# Side-chain changes in a minibinder against an Actinoplanes DUF1963 protein

The target is a DUF1963 domain-containing protein from Actinoplanes.

Target sequence: MNLPAEVRALVRTRFAEPRANALLALSRPSIGYEPSDEGWSAFGGEPRLAAFDWPMHRGTPMLLLAALDGDEAATLLGPAWPFPDDGSLLFFHDEDFTAGWSPHGDTACRVLHVPADPVAPLPRIRRTIEPTPLTPAPQATLPAPEDLADHLDVDLDELLHLAEDLRPHLPVPRHRLLGHPDHLGPQPPDHRPLLQLRPEAGTVWGEVVSVTFWITDADLATGTLTHVRRTYEMA

Starting binder sequence: SGAEILGLRLNEISKMAENFAKYVYFLFKNADDDDEDDDEVEFNIEILEHYGKKLIKVIDSFIKKLKEELAK

Predicted starting complex, target first:
Amino acid sequence: MNLPAEVRALVRTRFAEPRANALLALSRPSIGYEPSDEGWSAFGGEPRLAAFDWPMHRGTPMLLLAALDGDEAATLLGPAWPFPDDGSLLFFHDEDFTAGWSPHGDTACRVLHVPADPVAPLPRIRRTIEPTPLTPAPQATLPAPEDLADHLDVDLDELLHLAEDLRPHLPVPRHRLLGHPDHLGPQPPDHRPLLQLRPEAGTVWGEVVSVTFWITDADLATGTLTHVRRTYEMA
Amino acid sequence: SGAEILGLRLNEISKMAENFAKYVYFLFKNADDDDEDDDEVEFNIEILEHYGKKLIKVIDSFIKKLKEELAK
Repeated sequence: MNLPAEVRALVRTRFAEPRANALLALSRPSIGYEPSDEGWSAFGGEPRLAAFDWPMHRGTPMLLLAALDGDEAATLLGPAWPFPDDGSLLFFHDEDFTAGWSPHGDTACRVLHVPADPVAPLPRIRRTIEPTPLTPAPQATLPAPEDLADHLDVDLDELLHLAEDLRPHLPVPRHRLLGHPDHLGPQPPDHRPLLQLRPEAGTVWGEVVSVTFWITDADLATGTLTHVRRTYEMA
Repeated sequence: SGAEILGLRLNEISKMAENFAKYVYFLFKNADDDDEDDDEVEFNIEILEHYGKKLIKVIDSFIKKLKEELAK
């Protein structure tokens, strides 16, 4: 997955070949998702998957925020997809965003892979949101200027100007699987985004404007989902 | 222009400082919760430290640039 030709050309115009190559080598593959009338992936939803134990936190079913199709992701990401290409990745959070988010109290997240089963009944225990189907688009992405400055011996002013020129060619999708962070919010060290998620119609997140699920490089390389962490971006 | 570049940097610093403050506020509001997982507390402290260090670097870079512009 390559950055757009316009992006590569702008970078090579601004920097000598060794520095341009170092910058472009920081690119990451991702999938951007946009709300649509149809799609294999969805914000919220009622998945038709093999039987699994719906995640619980403190006696309450966790809310399913997203169900991302594995075959779709594997097709678009190729070798960058370390998870099974069957079924879905399911992203859970232990708050009911339809009733508003509370920053108080213990919260948790869970990410699961579950195989497909198109004839399975819906789980008896579940907590879901009316599905918004998602249309995927593959997109290579670059770090923010401030993160680029950490990797390159380049003046931040040059990187800020570059970012302004790149913006029309690197649109920020509504949701993003993998890639680099789309926002300047607090980020854990030694992690990268697994999923950056924003609310869809019919949901109320109060002051929360996005949820980011984070994975370490080691866990991504092995397809391990058991240590995924999450953060919030507040309005 | 030099003034325009300083303005862009101030805007980025302002956004980062606001994000840092919101995150500290979030942690403070949850600090007395008996149910808070120790691993979650440690994770959030690591985030604050990492982001705080990043913000300090951006501010130091800005101060250096400001000194250069004022010396002209």

Every structure and binding outcome here is a computed prediction, with no measurement behind it.

## Mutant 1: M16→Y/V58→M

Binder M16, on helix 1, has no steady partner, while V58, on helix 2, grazes target E146 and L156. The pair leaves a weaker predicted binder than the start. No reliable complex emerges, so contacts cannot explain the loss.

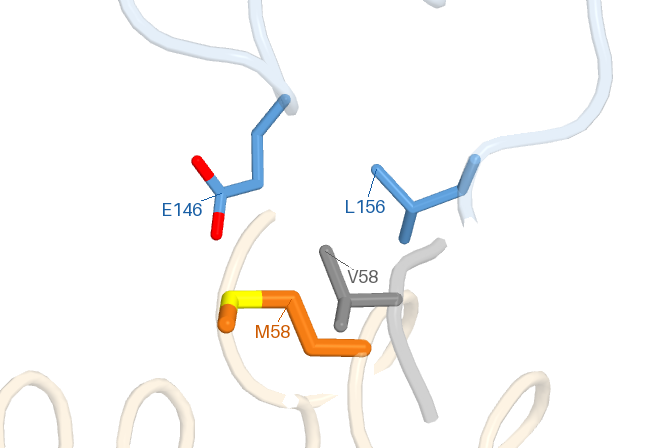
V58→M beside target E146 and L156, with the old side chain gray, the new one orange and target residues blue. Only one of the repeated predictions is pictured each time, with dashes for its possible hydrogen bonds; the text follows the consensus of the predictions, so the two can differ.

## Mutant 2: N19→K/Y51→I

Binder N19 rests on target G185. Binder Y51 covers target L184 to P186 and hydrogen-bonds to the L184 backbone. The predicted effect on binding is strongly unfavorable, with no dependable placement. Isoleucine has neither ring nor hydroxyl, which may loosen the hold on this loop.

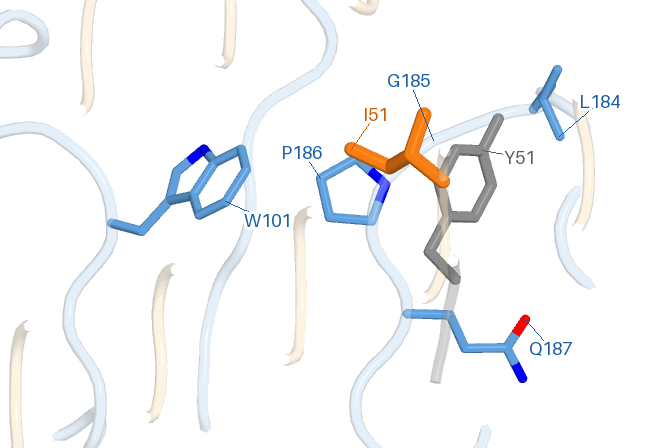
Y51→I with target L184, G185 and P186.

## Mutant 3: I5→L/D39→E

Binder I5 lies against target D157 and H161, and binder D39 just reaches target R229. According to the model, these changes leave binding essentially unaffected. Both new residues keep the same partners, plausibly because their chemistry hardly differs. The start remains the best design so far.

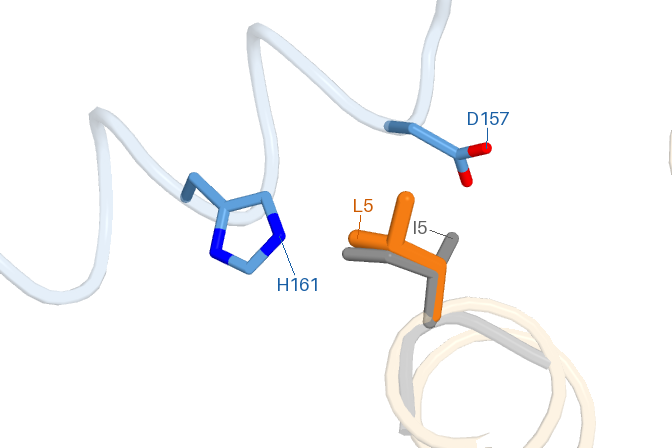
I5→L with target D157 and H161.

## Mutant 4: N19→W/F43→Y

Binder N19 touches target G185, while binder F43 leans on target P188 and R229. The changes yield a weaker predicted binder. Its position is uncertain; added bulk at either site could be responsible.

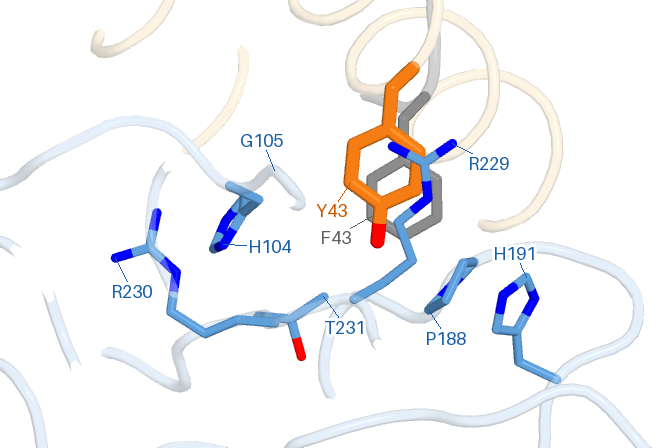
F43→Y near target P188, R229 and T231.

## Mutant 5: N19→F/D33→L

Binder N19 sits on target G185, and D33, in the binder's loop, skims target D106. The computed verdict on binding is unfavorable, and no trustworthy complex forms. A second loss involving an aromatic at binder position 19 suggests that rings fit poorly there, though neither is tested alone.

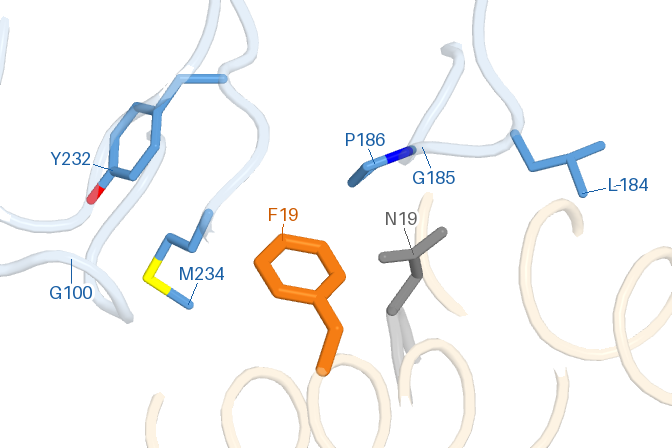
N19→F near target L184, G185 and P186.

## Mutant 6: R9→K/I47→Y

Binder R9 forms salt bridges with target D155 and D157, and binder I47 lies along target P186 to P188. In the model, the pair sharply decreases binding and leaves the docking unresolved. Since lysine keeps the charge, a bulky tyrosine against the proline-rich loop is the likelier cause, although lysine's shorter reach could contribute.

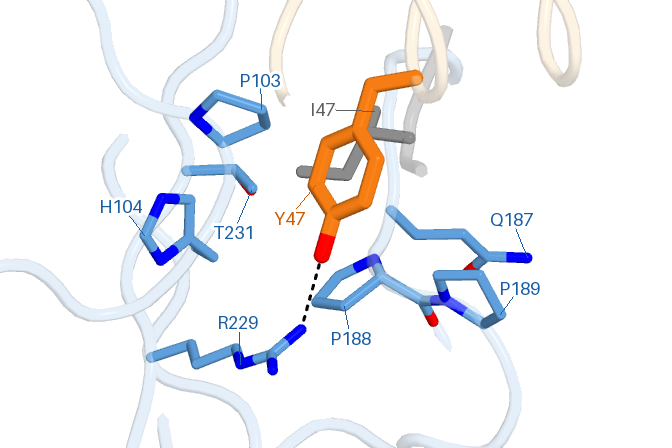
I47→Y near target Q187, P188 and P189.

## Mutant 7: N19→K/H50→N

Binder N19 contacts target G185, and binder H50 contacts target Q187 and P189. The result is predicted to be about as good a binder, and is not kept. The binder shifts: K19 pairs with target E233 and N50 hydrogen-bonds to the target Q187 backbone, while R9 loses target D155 and L156. Gains and losses may cancel. Tolerance of K19 here points to Y51→I as the main problem in mutant 2.

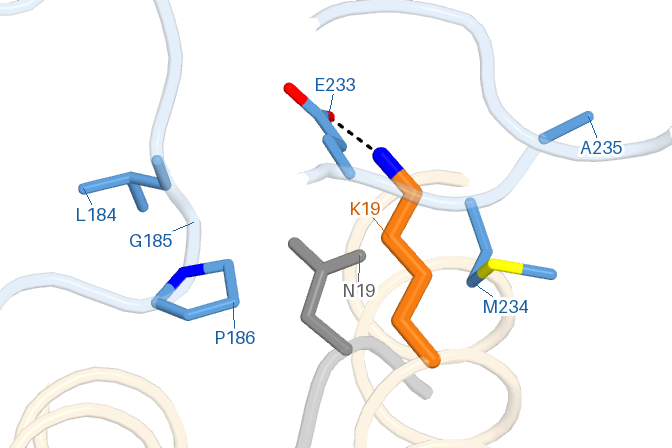
N19→K with target G185 and E233.

## Mutant 8: F43→D/H50→I

On helix 2, binder F43 meets target P188 and R229, and binder H50 meets target Q187 and P189. The binding prediction is unfavorable, with no convincing arrangement. Rings often stack well on proline, so removing both may cost packing, though mutant 7 suggests that H50 is replaceable.

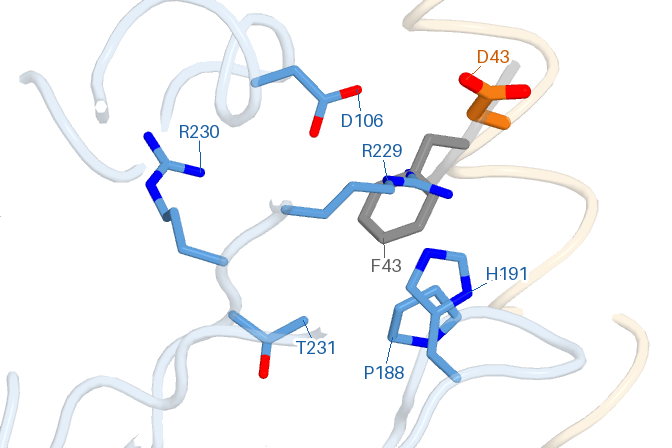
F43→D near target P188, R229 and T231.

## Mutant 9: E12→L/E40→W

Binder E12 sits near the like-charged target E146, while binder E40 makes a salt bridge with target R230. According to the model, the pair greatly increases binding. This becomes the best design so far, and both changes carry forward.

Binder L12 now nestles against target E146 and L184. Binder W40 spreads over target P103, G105, D106 and R230, and hydrogen-bonds to the S102 backbone. Relieving repulsion and covering a loop with a broad ring probably both help, but their shares cannot be separated.

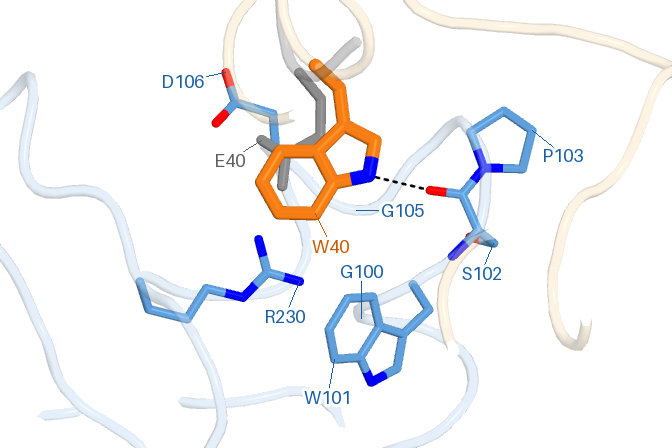
E40→W with target S102, P103, G105, D106 and R230.

## Mutant 10: I5→L/E36→K

Binder I5 touches target D157 and H161; E36, in the binder's loop, has no lasting contact. The changes leave a predicted binder about equal to mutant 9, and are set aside. Binder L5 retains only target D157, and binder K36 brushes target H104, apparently too little to matter.

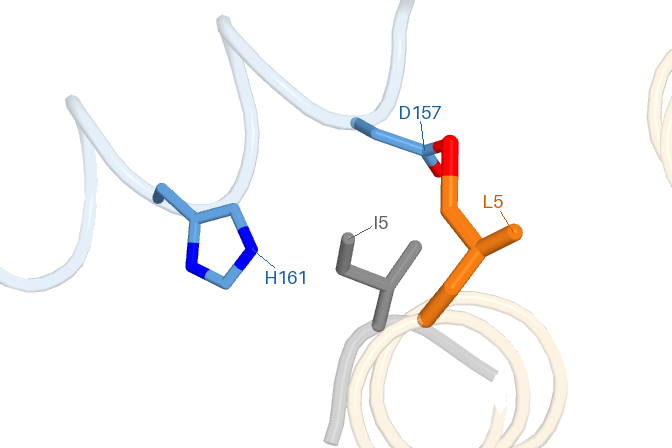
I5→L beside target D157 and H161.

## Mutant 11: E4→R/M16→Y

In the best design so far, binder E4 touches target H161 and binder M16 touches target L184. The predicted effect on binding is unfavorable. Binder R4 gains a salt bridge to target E164, and binder Y16 hydrogen-bonds to target E146 while touching L184. However, binder L12 loses target L184 and binder N19 loses target G185. Tyrosine may crowd its neighbors, which would also fit mutant 1.

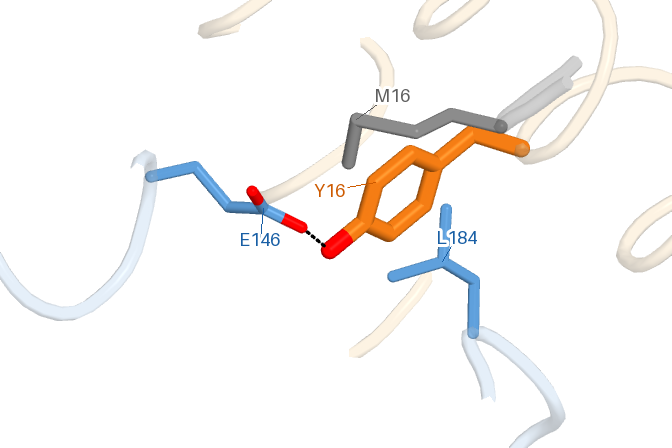
M16→Y with target E146 and L184.

## Mutant 12: F26→Y/D39→T

Binder F26 lies against target W101 and M234. Binder D39 pairs with target R229 but sits near the acidic target D106. Modelled binding is essentially unaffected, and neither change is kept. Binder Y26 trades target W101 for F97, G100 and Y232, hydrogen-bonding to the F97 backbone, while binder T39 hydrogen-bonds to target D106 and R229. These seem to be exchanges of similar worth.

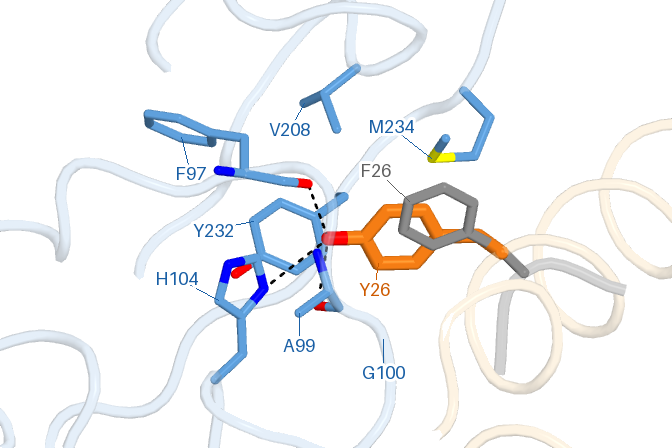
F26→Y with target F97, G100, Y232 and M234.

## Mutant 13: K22→N/F26→L

Binder K22 touches the target's last residues, M234 and A235, hydrogen-bonding to the A235 backbone. Binder F26 spans target W101 and M234. The pair makes a weaker predicted binder. Both new residues touch only target M234, so the smaller side chains probably lack the necessary reach.

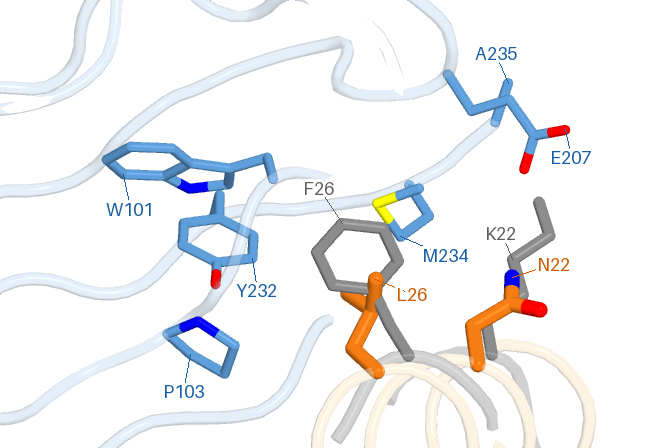
K22→N/F26→L with target W101, M234 and A235.

## Mutant 14: R9→Y/I47→T

Binder R9 pairs with target D155 and D157 and touches L156; binder I47 rests on target P186 to P188. The computed verdict on binding is favorable, and both changes join the best design so far.

Binder Y9 lies across target L156, D157 and L160 and hydrogen-bonds to the D157 backbone. Binder T47 keeps isoleucine's partners, and binder Y51 regains its packing against target L184. A ring may suit these helical leucines better than a charge, and threonine may let the loop settle, but neither change is isolated.

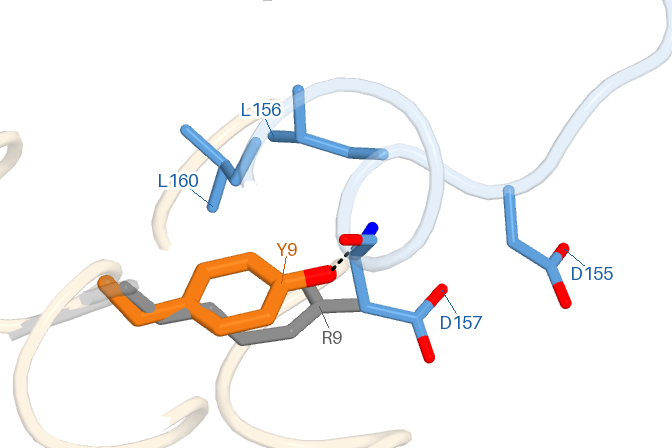
R9→Y with target D155, L156, D157 and L160.

## Mutant 15: N19→M/Y23→F

Binder N19 now hydrogen-bonds to the target L184 backbone, and binder Y23 touches target W101, P186 and T231. According to the model, the pair greatly decreases binding relative to mutant 14. No reliable complex results. Both changes remove polar groups, so lost hydrogen bonding is a plausible cause.

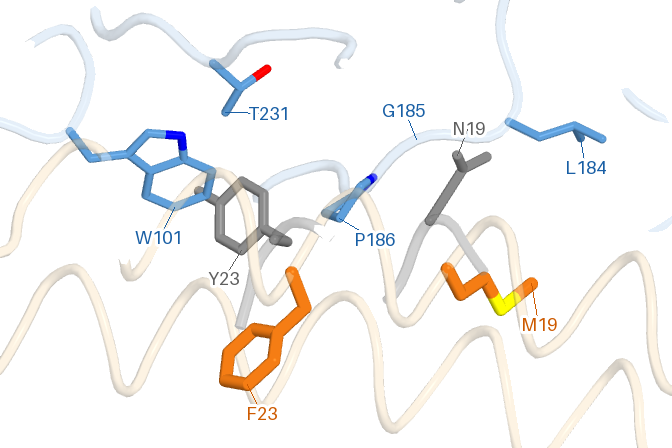
N19→M/Y23→F, laid onto the earlier design's pose, with target W101, L184, G185, P186 and T231.

## Mutant 16: L8→E/L27→K

Binder L8 meets target L160 and E164, and binder L27 meets target W101. The changes leave a weaker predicted binder. Binder E8 only grazes target L160 and H161, while binder K27 still touches target W101. Charges probably suit these hydrophobic contacts poorly, and target E164 may repel the glutamate.

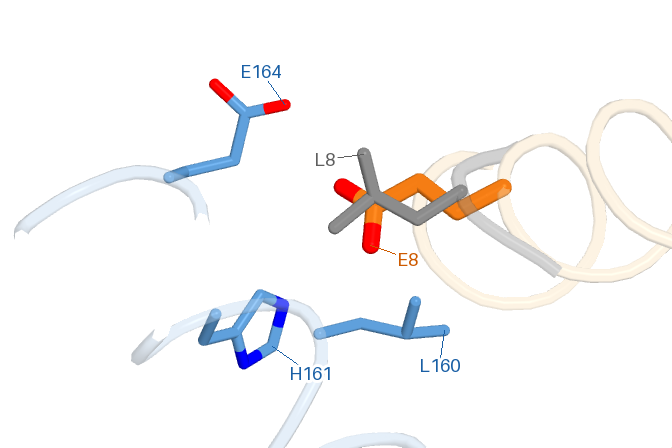
L8→E with target L160, H161 and E164.

## What the target wants from a binder

The best design overall is mutant 14, carrying R9→Y/E12→L/E40→W/I47→T. It is predicted to bind far better than the start.

Final sequence: SGAEILGLYLNLISKMAENFAKYVYFLFKNADDDDEDDDWVEFNIETLEHYGKKLIKVIDSFIKKLKEELAK

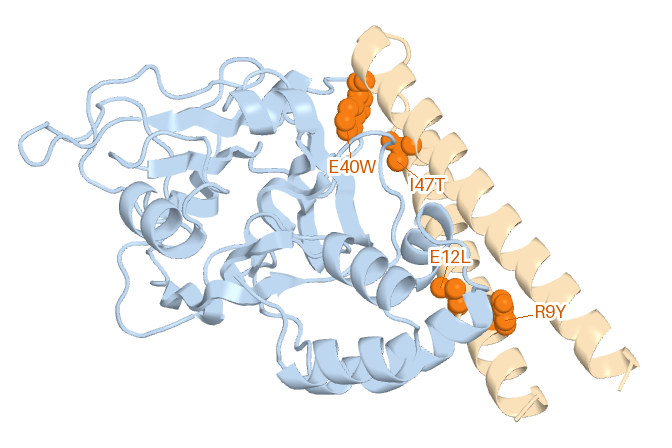
The final complex, with the target pale blue, the binder pale orange and side chains that differ from the start as orange spheres.

The predictions favor broad rings at binder positions 9 and 40: tyrosine across target L156 and L160, and tryptophan over the target loop around P103, each with a hydrogen bond to the backbone. They favor leucine at binder position 12, near target L184, and a compact residue at position 47, flanked by binder F43 and Y51 along the target's proline-rich loop. They also favor keeping binder N19 for hydrogen bonding, K22 for reaching the target's C-terminus, and Y23 and F26 against target W101.

The predictions disfavor acids at binder positions 8, 12 and 43, aromatics at 16, 19 and 47, smaller side chains at 22 and 26, and loss of tyrosine at 23 or 51. Because every mutant combines two changes, each of these single-position preferences remains an inference.